A helical minibinder against arsenate reductase ArsC

The surface that this binder covers on bacterial arsenate reductase ArsC is mostly helical, a hydrophobic strip bordered by charged and polar side chains. The binder, 75 residues long, lies against it with its first and third helices. All structures and binding outcomes here are computational estimates, and none has been measured.

Target: MADPIYNVLFVGSTNSVRSIIAECILNHAGAGRFVAYSAGCAPKGEVHPYVLDLLLRYEYPTSGLRSKNWQEMSSPEAKPLHFVFTLCERAAAEKCPVWQGQPVVAHWGLPDPAAAEESEAETRRAFDGTLRILTKRIGLFINLPLASLDERTLQQCVNDIGRHTEAD

Starting binder: QELNDSDFRLLLRIIEKILEQRREKKGGGDKKHERGRKYLSEEEVERAREMFFNYAEPMEDMYERKHRRRRHRDQ

In silico complex, binder last:
């Protein structure tokens, strides 16, 4: 039952929207098998208020959510990671820290739903769209036969999940 | 409850990679499923459905239910 718990890090830029949403989805959908974390390469220091509203509407726990620098997740004392998913182009392009645990790294890029000045309604729709895309990707990921896949095949599968842009 | 075309193509791509790994290993045991890896076994089809429907469908239903509930709309 309790074979290895997979530690998964979602890396965004500000760690205020995309990576926060992903952390919450995986901690919920993967409870008992996964523990998710998030961080940013240029953290804003706070979780976006619309994200908190969205998470509360979906009844996700929000306690403990924090915008933080990805260096906190790479110290020698940091938890070994099994997977690292970059959610923004900046995080994929910058020299990332050396992660403990030699994780599988894949790019799961998504548009920044807060990037342009838009109406509140448009921004909230973009946040909801982000949540739906991440829900599909994470759903596929947690159903991969992780224990039986070799490293090459696993890498290819997670790469494919991240390259696919989904429309409902 | 159907996958859209892009979801389905992604699922097939993932399954194809899993099947290719199995062929390369030629894993032990008997090969009851080895008749031409052209088609998915019944078990593989069921797993493919689990990879999408169990998680996508509950989330969509929860989203629709939440927007139709009688509690206050967000201000």
């Amino acid at each position: 039952m309790a074979d290895p718990i997979y530690n998964v890090l979602f890396v965004g830029s500000t760690n205020s929207v995309r990576s926060i949403i992903a952390e919450c989805i995986l901690n919920h959908a993967g409870a008992g098998r996964f523990v998710a974390y998030s961080a940013g390469c240029a953290p804003k220091g706070e979780v976006h208020p619309y994200v908190l509203d969205l998470l509360l509407r979906y009844e996700y726990p929000t306690s403990g959510l924090r915008s933080k620098n990805w260096q906190e997740m790479s110290s020698p004392e940091a938890k070994p990671l099994h997977f690292v998913f970059t959610l923004c182009e900046r995080a994929a392009a910058e020299k990332c820290p050396v992660w403990q645990g030699q994780p599988v790294v894949a790019h799961w890029g998504l548009p920044d739903p807060a990037a342009a000045e838009e109406s509140e309604a448009e921004t909230r729709r973009a946040f909801d769209g982000t949540l739906r895309i991440l829900t599909k990707r994470i759903g596929l990921f947690i159903n991969l036969p992780l224990a039986s896949l070799d490293e090459r095949t696993l890498q290819q599968c997670v790469n494919d999940i991240g390259r696919h842009t989904e429309a409902d | 409850q159907e996958l859209n075309d892009s979801d389905f193509r992604l699922l097939l791509r993932i399954i194809e990679k899993i099947l290719e790994q199995r062929r390369e290993k030629k894993g032990g045991g008997d090969k009851k499923h080895e008749r031409g890896r052209k088609y998915l076994s019944e078990e593989e089809v069921e797993r493919a459905r689990e990879m999408f429907f169990n998680y996508a469908e509950p989330m969509e239903d929860m989203y629709e239910r939440k927007h139709r509930r009688r509690r206050h709309r967000d201000q």

Each mutant is made from the running best, initially the starting binder, and its edits carry forward only if it takes over that role.

The complex with the mutant bearing D7E and Q21L is predicted to be far looser than with the running best. Before these first-helix edits, binder Asp7 forms a salt bridge with target Lys136, while binder Gln21 hydrogen-bonds to target Thr153 and the backbone of Ser148 and Asp150. The mutant cannot be placed reliably. Glutamate keeps the charge but leucine cannot make those hydrogen bonds, so Q21L is the likelier suspect.

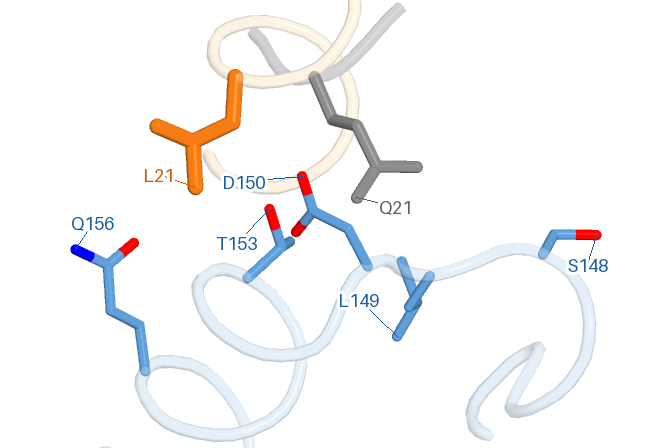
Q21L near target Ser148, Asp150 and Thr153, with the old side chain gray, the new one orange and target residues blue. Only one of the repeated predictions is pictured each time, with dashes for its possible hydrogen bonds; a bond that most other predictions lack is treated as absent in the text.

With D7P, Q21G, E50F and F52Y, the binder is expected to bind far less tightly. No dependable binding position emerges. Proline and glycine remove the polar contacts at 7 and 21, and both tend to destabilize helices. In the third helix, Glu50 has no lasting contact and Phe52 only grazes target Leu140, though their replacement may also contribute.

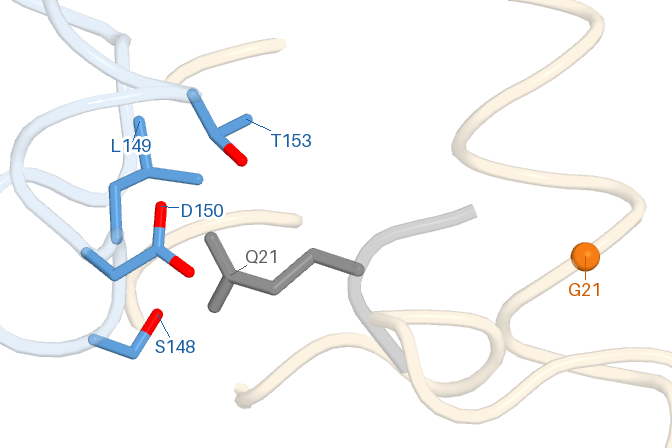
Q21G, laid onto the earlier pose, near target Ser148, Leu149, Asp150 and Thr153.

When you put S6D and Q21L into the binder, predicted affinity falls sharply. Binder Ser6, in the first helix, ordinarily hydrogen-bonds to target His164, and the mutant's own contacts are uncertain. Replacing Gln21 again accompanies a large loss, which suggests that its amide matters without isolating it.

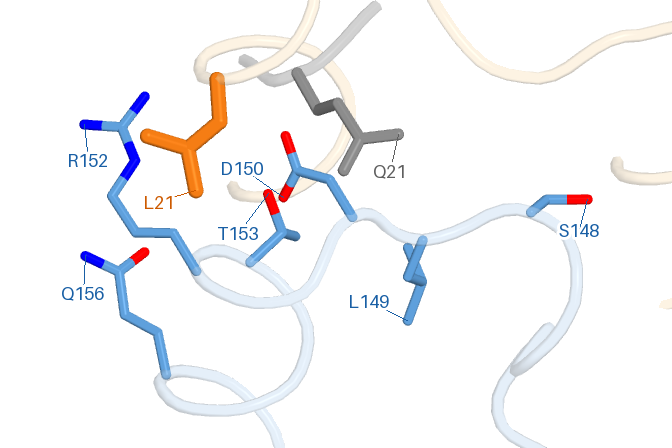
Q21L beside target Ser148, Asp150, Arg152 and Thr153.

Introduced together, K17W and M59L are a large setback for modelled binding. Binder Lys17 rests against target Gln156 and Cys157 and pairs with Asp160, while Met59, in the third helix, touches target Thr135. The mutant has no trustworthy placement. Trading a salt bridge for a bulky neutral ring could explain this, but the edits cannot be separated.

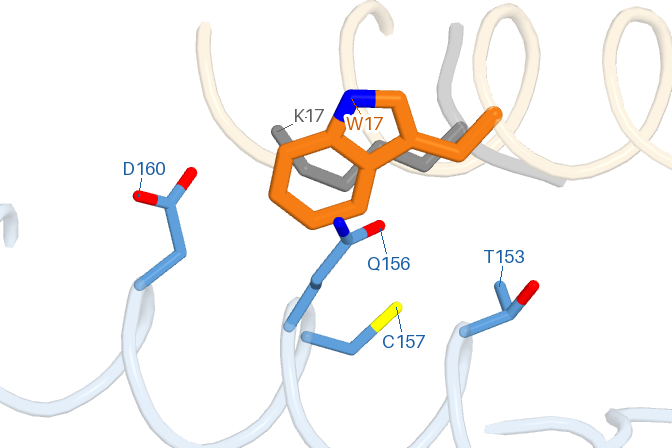
K17W beside target Thr153, Gln156, Cys157 and Asp160.

L10E and K66W are expected to make a much looser binder. Binder Leu10 sits among target Leu140, Asp160, Ile161 and His164, and Lys66, in the third helix, lies against target Arg57 and Tyr58. The new arrangement is unresolved, but glutamate at 10 would probably be costly, bringing a charge into hydrophobic surroundings next to another acid.

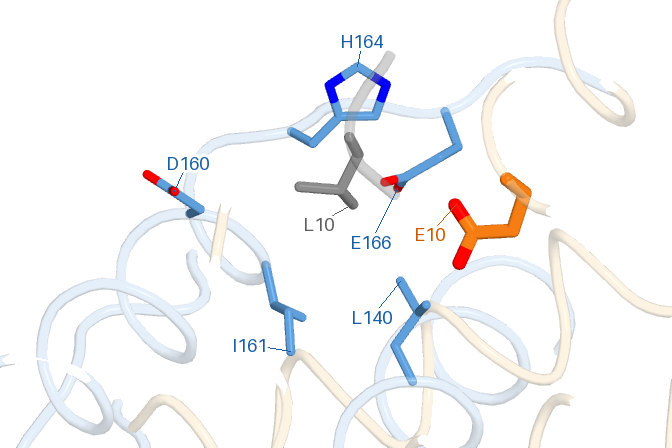
L10E, laid onto the earlier pose, among target Leu140, Asp160, Ile161 and His164.

S6T, L10V, Y55T and Y63V are predicted to reduce affinity greatly. Besides altering positions 6 and 10, they remove two third-helix rings, Tyr55 against target Gly139 and Asn143, and Tyr63 against target Tyr58. No convincing complex results. All four replacements are beta-branched and three are smaller, so weaker helices and lost packing are both plausible causes.

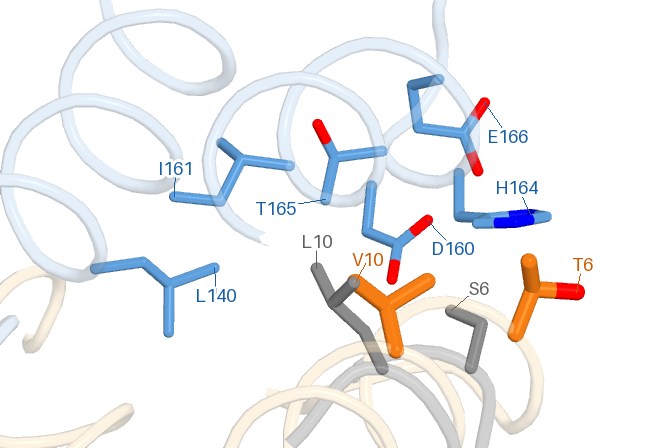
L10V and S6T near target Leu140, Asp160, Ile161 and His164.

The complex bearing D7W is predicted to be tighter, and this mutant becomes the running best. The salt bridge to target Lys136 gives way to an indole ring lying against Ile133, Lys136, Arg137, Leu140 and His164. The binder shifts, and its Lys17 loses touch with target Cys157. In this design, covering hydrophobic residues and the carbon stems of basic ones seems worth more than the charge pair.

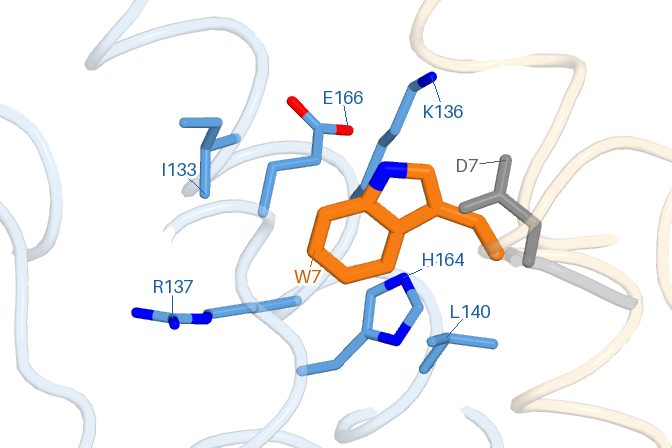
D7W among target Ile133, Lys136, Arg137, Leu140 and His164.

With W7D and R69A, the binder is modelled as binding less tightly. Asp7 regains its bridge to target Lys136 and hydrogen-bonds to His164, while the binder shifts and its Ile18 leaves target Leu149. Position 69, in the third helix, makes no consistent contact either way, so losing the ring is the probable cause.

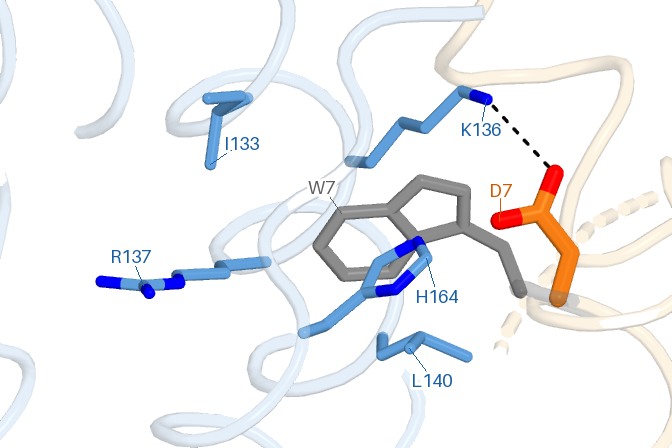
W7D beside target Ile133, Lys136, Arg137, Leu140 and His164.

When you put R13K into the first helix, computed affinity roughly holds, and the running best stays. Arginine only brushes target His164, and lysine only brushes Asp160. Exchanging two positive side chains at the margin of the interface apparently changes little.

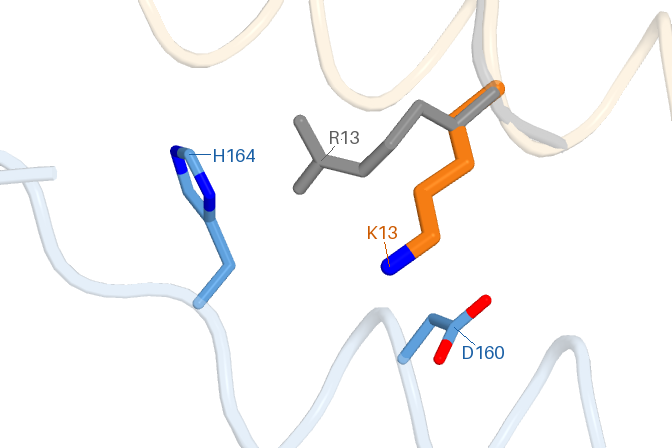
R13K near target Asp160 and His164.

Introduced into this binder, L10H, K17N, Q21M and K66Q are a major setback for predicted binding. The mutant's position on the target is uncertain. Lys66 has little contact to lose, but the other edits remove a hydrophobic leucine, the charge that pairs with target Asp160 and the amide that bonds to target Thr153. Any of these could be responsible.

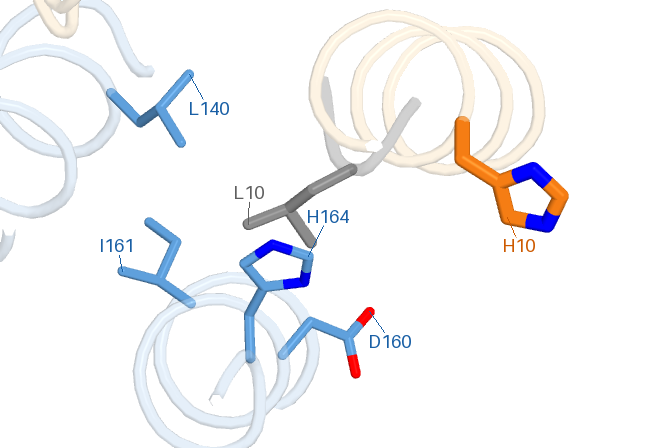
L10H, laid onto the earlier pose, among target Leu140, Asp160, Ile161 and His164.

W7E, H33D, E60Q and K66E are expected to make the binder looser. Glu7 pairs with target Lys136 but lacks the ring's broad contact, and the binder shifts. Binder positions 33 and 60 stay out of steady contact, and Glu66 settles against target Tyr58. As in the W7D mutant, the missing tryptophan is the simplest explanation.

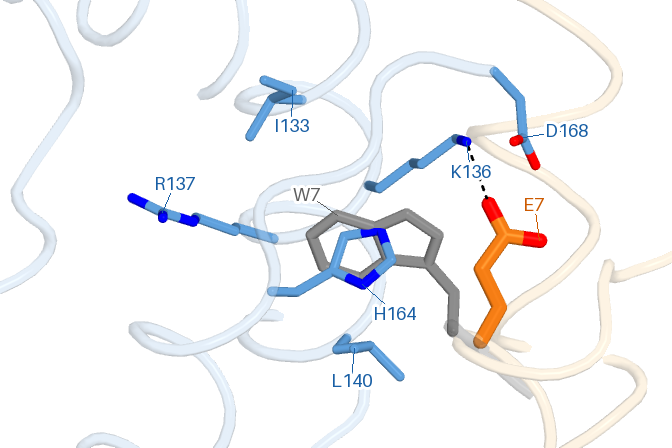
W7E beside target Ile133, Lys136, Arg137, Leu140 and His164.

H72E is predicted to leave affinity about the same and is not kept. Neither side chain engages the target from this end of the third helix. A salt bridge appears elsewhere, between binder Glu24 and target Arg152, without evident benefit.

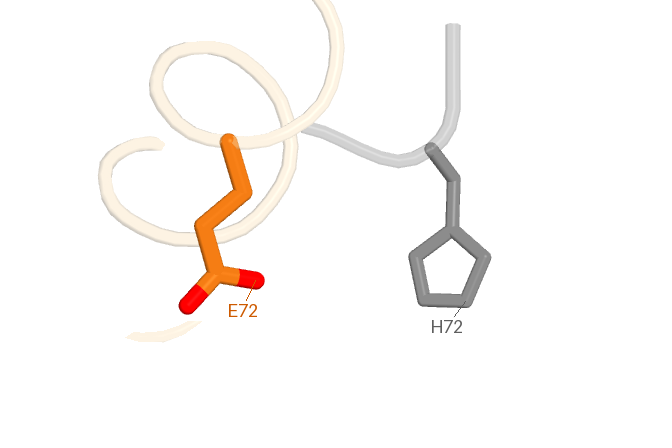
H72E, with the old binder laid onto the new pose and no target residue close enough to draw.

The complex bearing S6N and K17N is computed to be far looser than with the running best. Its geometry is too uncertain to read. Asparagine at 17 is short and neutral, so it cannot form the salt bridge to target Asp160, and at 6 it may disturb the hydrogen bond to target His164.

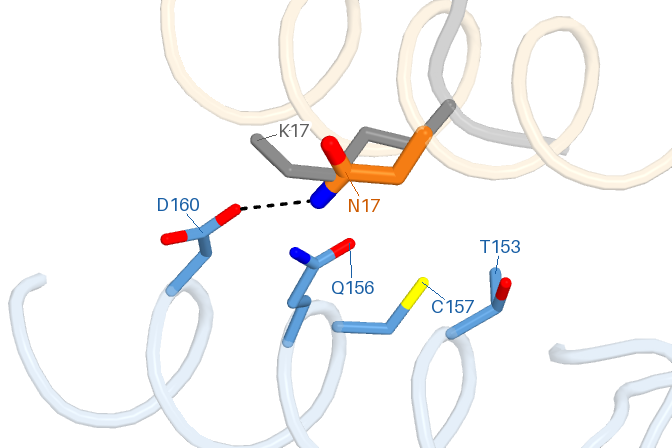
K17N beside target Thr153, Gln156, Cys157 and Asp160.

With R13K and P58Y, the binder is predicted to bind far more tightly, and both edits carry forward. Binder Pro58 has no stable contact, whereas tyrosine there reaches target Ala29, Thr135, Gly139 and Ile142 and hydrogen-bonds to the Thr135 backbone. Binder Lys13 now bridges to target Asp160, although Leu10, Tyr55 and Met59 give up some packing. Since R13K alone is neutral, P58Y probably drives the gain, by filling unused surface and perhaps by ridding the third helix of a proline.

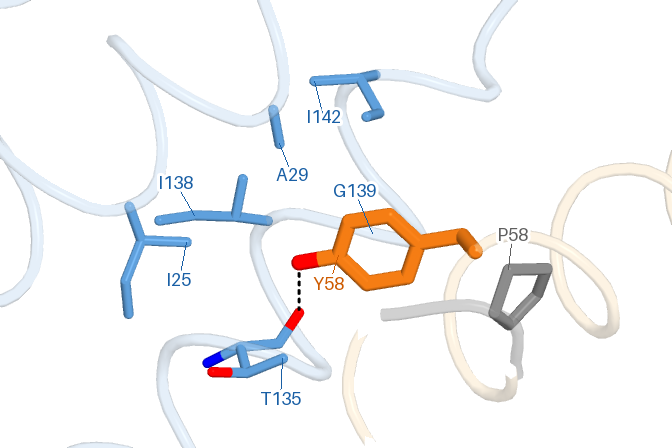
P58Y among target Ala29, Thr135, Gly139 and Ile142.

When you put I14L, M62F, K66E and R69A into the binder, predicted affinity rises, giving a new running best. Leu14 keeps contact with target Leu140 and Ile161 and adds Cys157. Where Met62 touches only target Thr135, Phe62 also reaches Tyr58, Leu131 and Arg132. Glu66 gives up lysine's bridge to target Asp128 but turns a likely repulsion with Arg132 into a salt bridge. Ala69 exchanges contact with target Glu59 for Tyr58, and its backbone hydrogen-bonds to target Arg57. The credit belongs to the group.

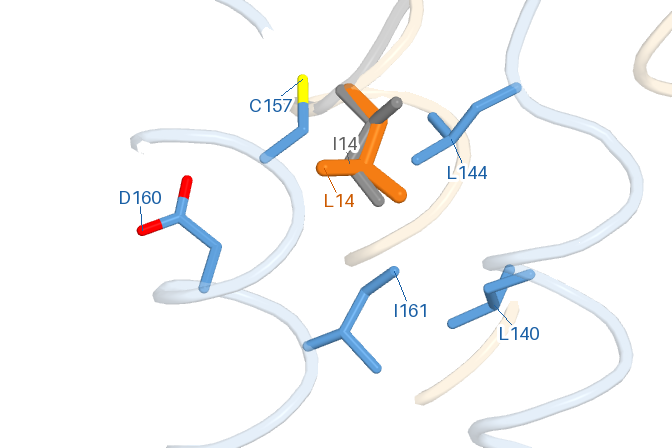
I14L among target Leu140, Leu144, Cys157 and Ile161.

Introduced into this binder, W7D and E57R are about neutral for modelled binding and are not kept. Position 57, in the third helix, has no steady partner before or after. Asp7 replaces the ring's wide packing with a salt bridge to target Lys136 and a hydrogen bond to His164, an exchange that accompanies a loss in the earlier design.

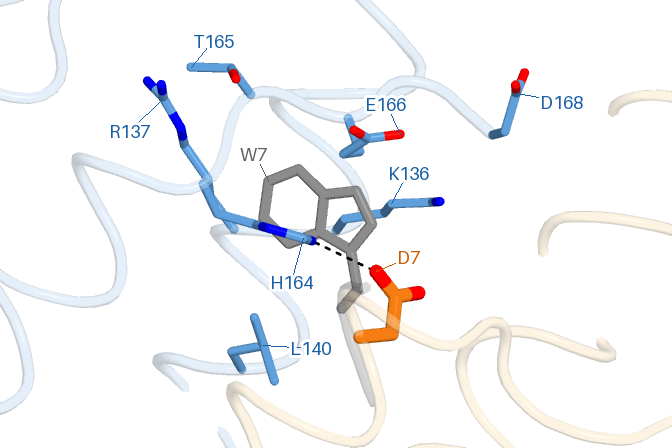
W7D near target Lys136, Leu140, His164 and Asp168.

W7D alone is expected to make the binder neither appreciably tighter nor looser, so Trp7 stays. The same polar contacts form, showing that E57R is not needed to compensate. Perhaps the reworked third helix makes the binder less dependent on position 7, but the contacts do not settle this.

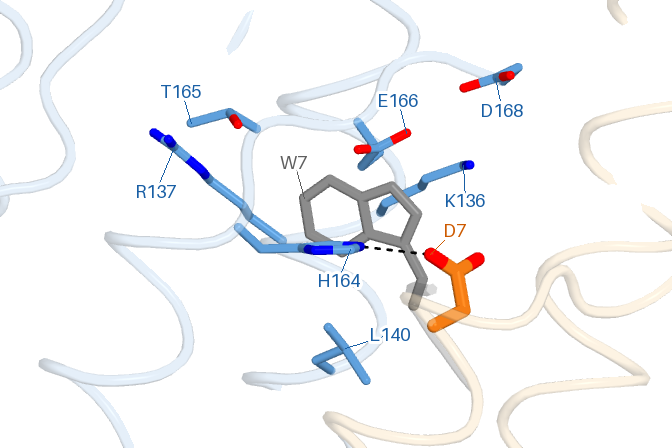
W7D beside target Lys136, Arg137, His164 and Glu166.

The overall best carries D7W, R13K, I14L, P58Y, M62F, K66E and R69A. Its interface is modelled with confidence, and it is predicted to bind far more tightly than the starting binder.

Best design: QELNDSWFRLLLKLIEKILEQRREKKGGGDKKHERGRKYLSEEEVERAREMFFNYAEYMEDFYEREHRARRHRDQ

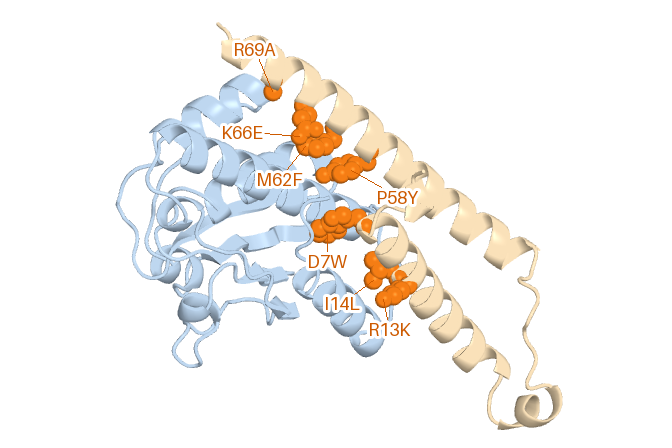
The whole final complex, with the target pale blue, the binder pale orange and side chains that differ from the start as orange spheres.

Along the binder's first helix, the predictions favor aliphatic side chains at 10, 11, 14 and 18, covering the target around Leu140, Leu149 and Ile161. They also favor keeping binder Ser6 for target His164, Lys17 for target Asp160, and Gln21 for the target loop at Ser148 and Asp150. Every mutant altering 6, 10, 17 or 21 is predicted to bind far more weakly, although each carries several edits. Tryptophan at 7 helps in the early design, but aspartate serves about as well in the best one.

Along the third helix, the predictions most clearly favor tyrosine at binder position 58, against target Thr135, Gly139 and Ile142. Phenylalanine at 62, an acid at 66 facing target Arg132, and alanine at 69 are supported only as a set with Leu14. The changes to avoid, on these predictions, are polar or smaller residues at 10, loss of the positive charge at 17 or the amide at 21, and probably helix-weakening residues along the binding face.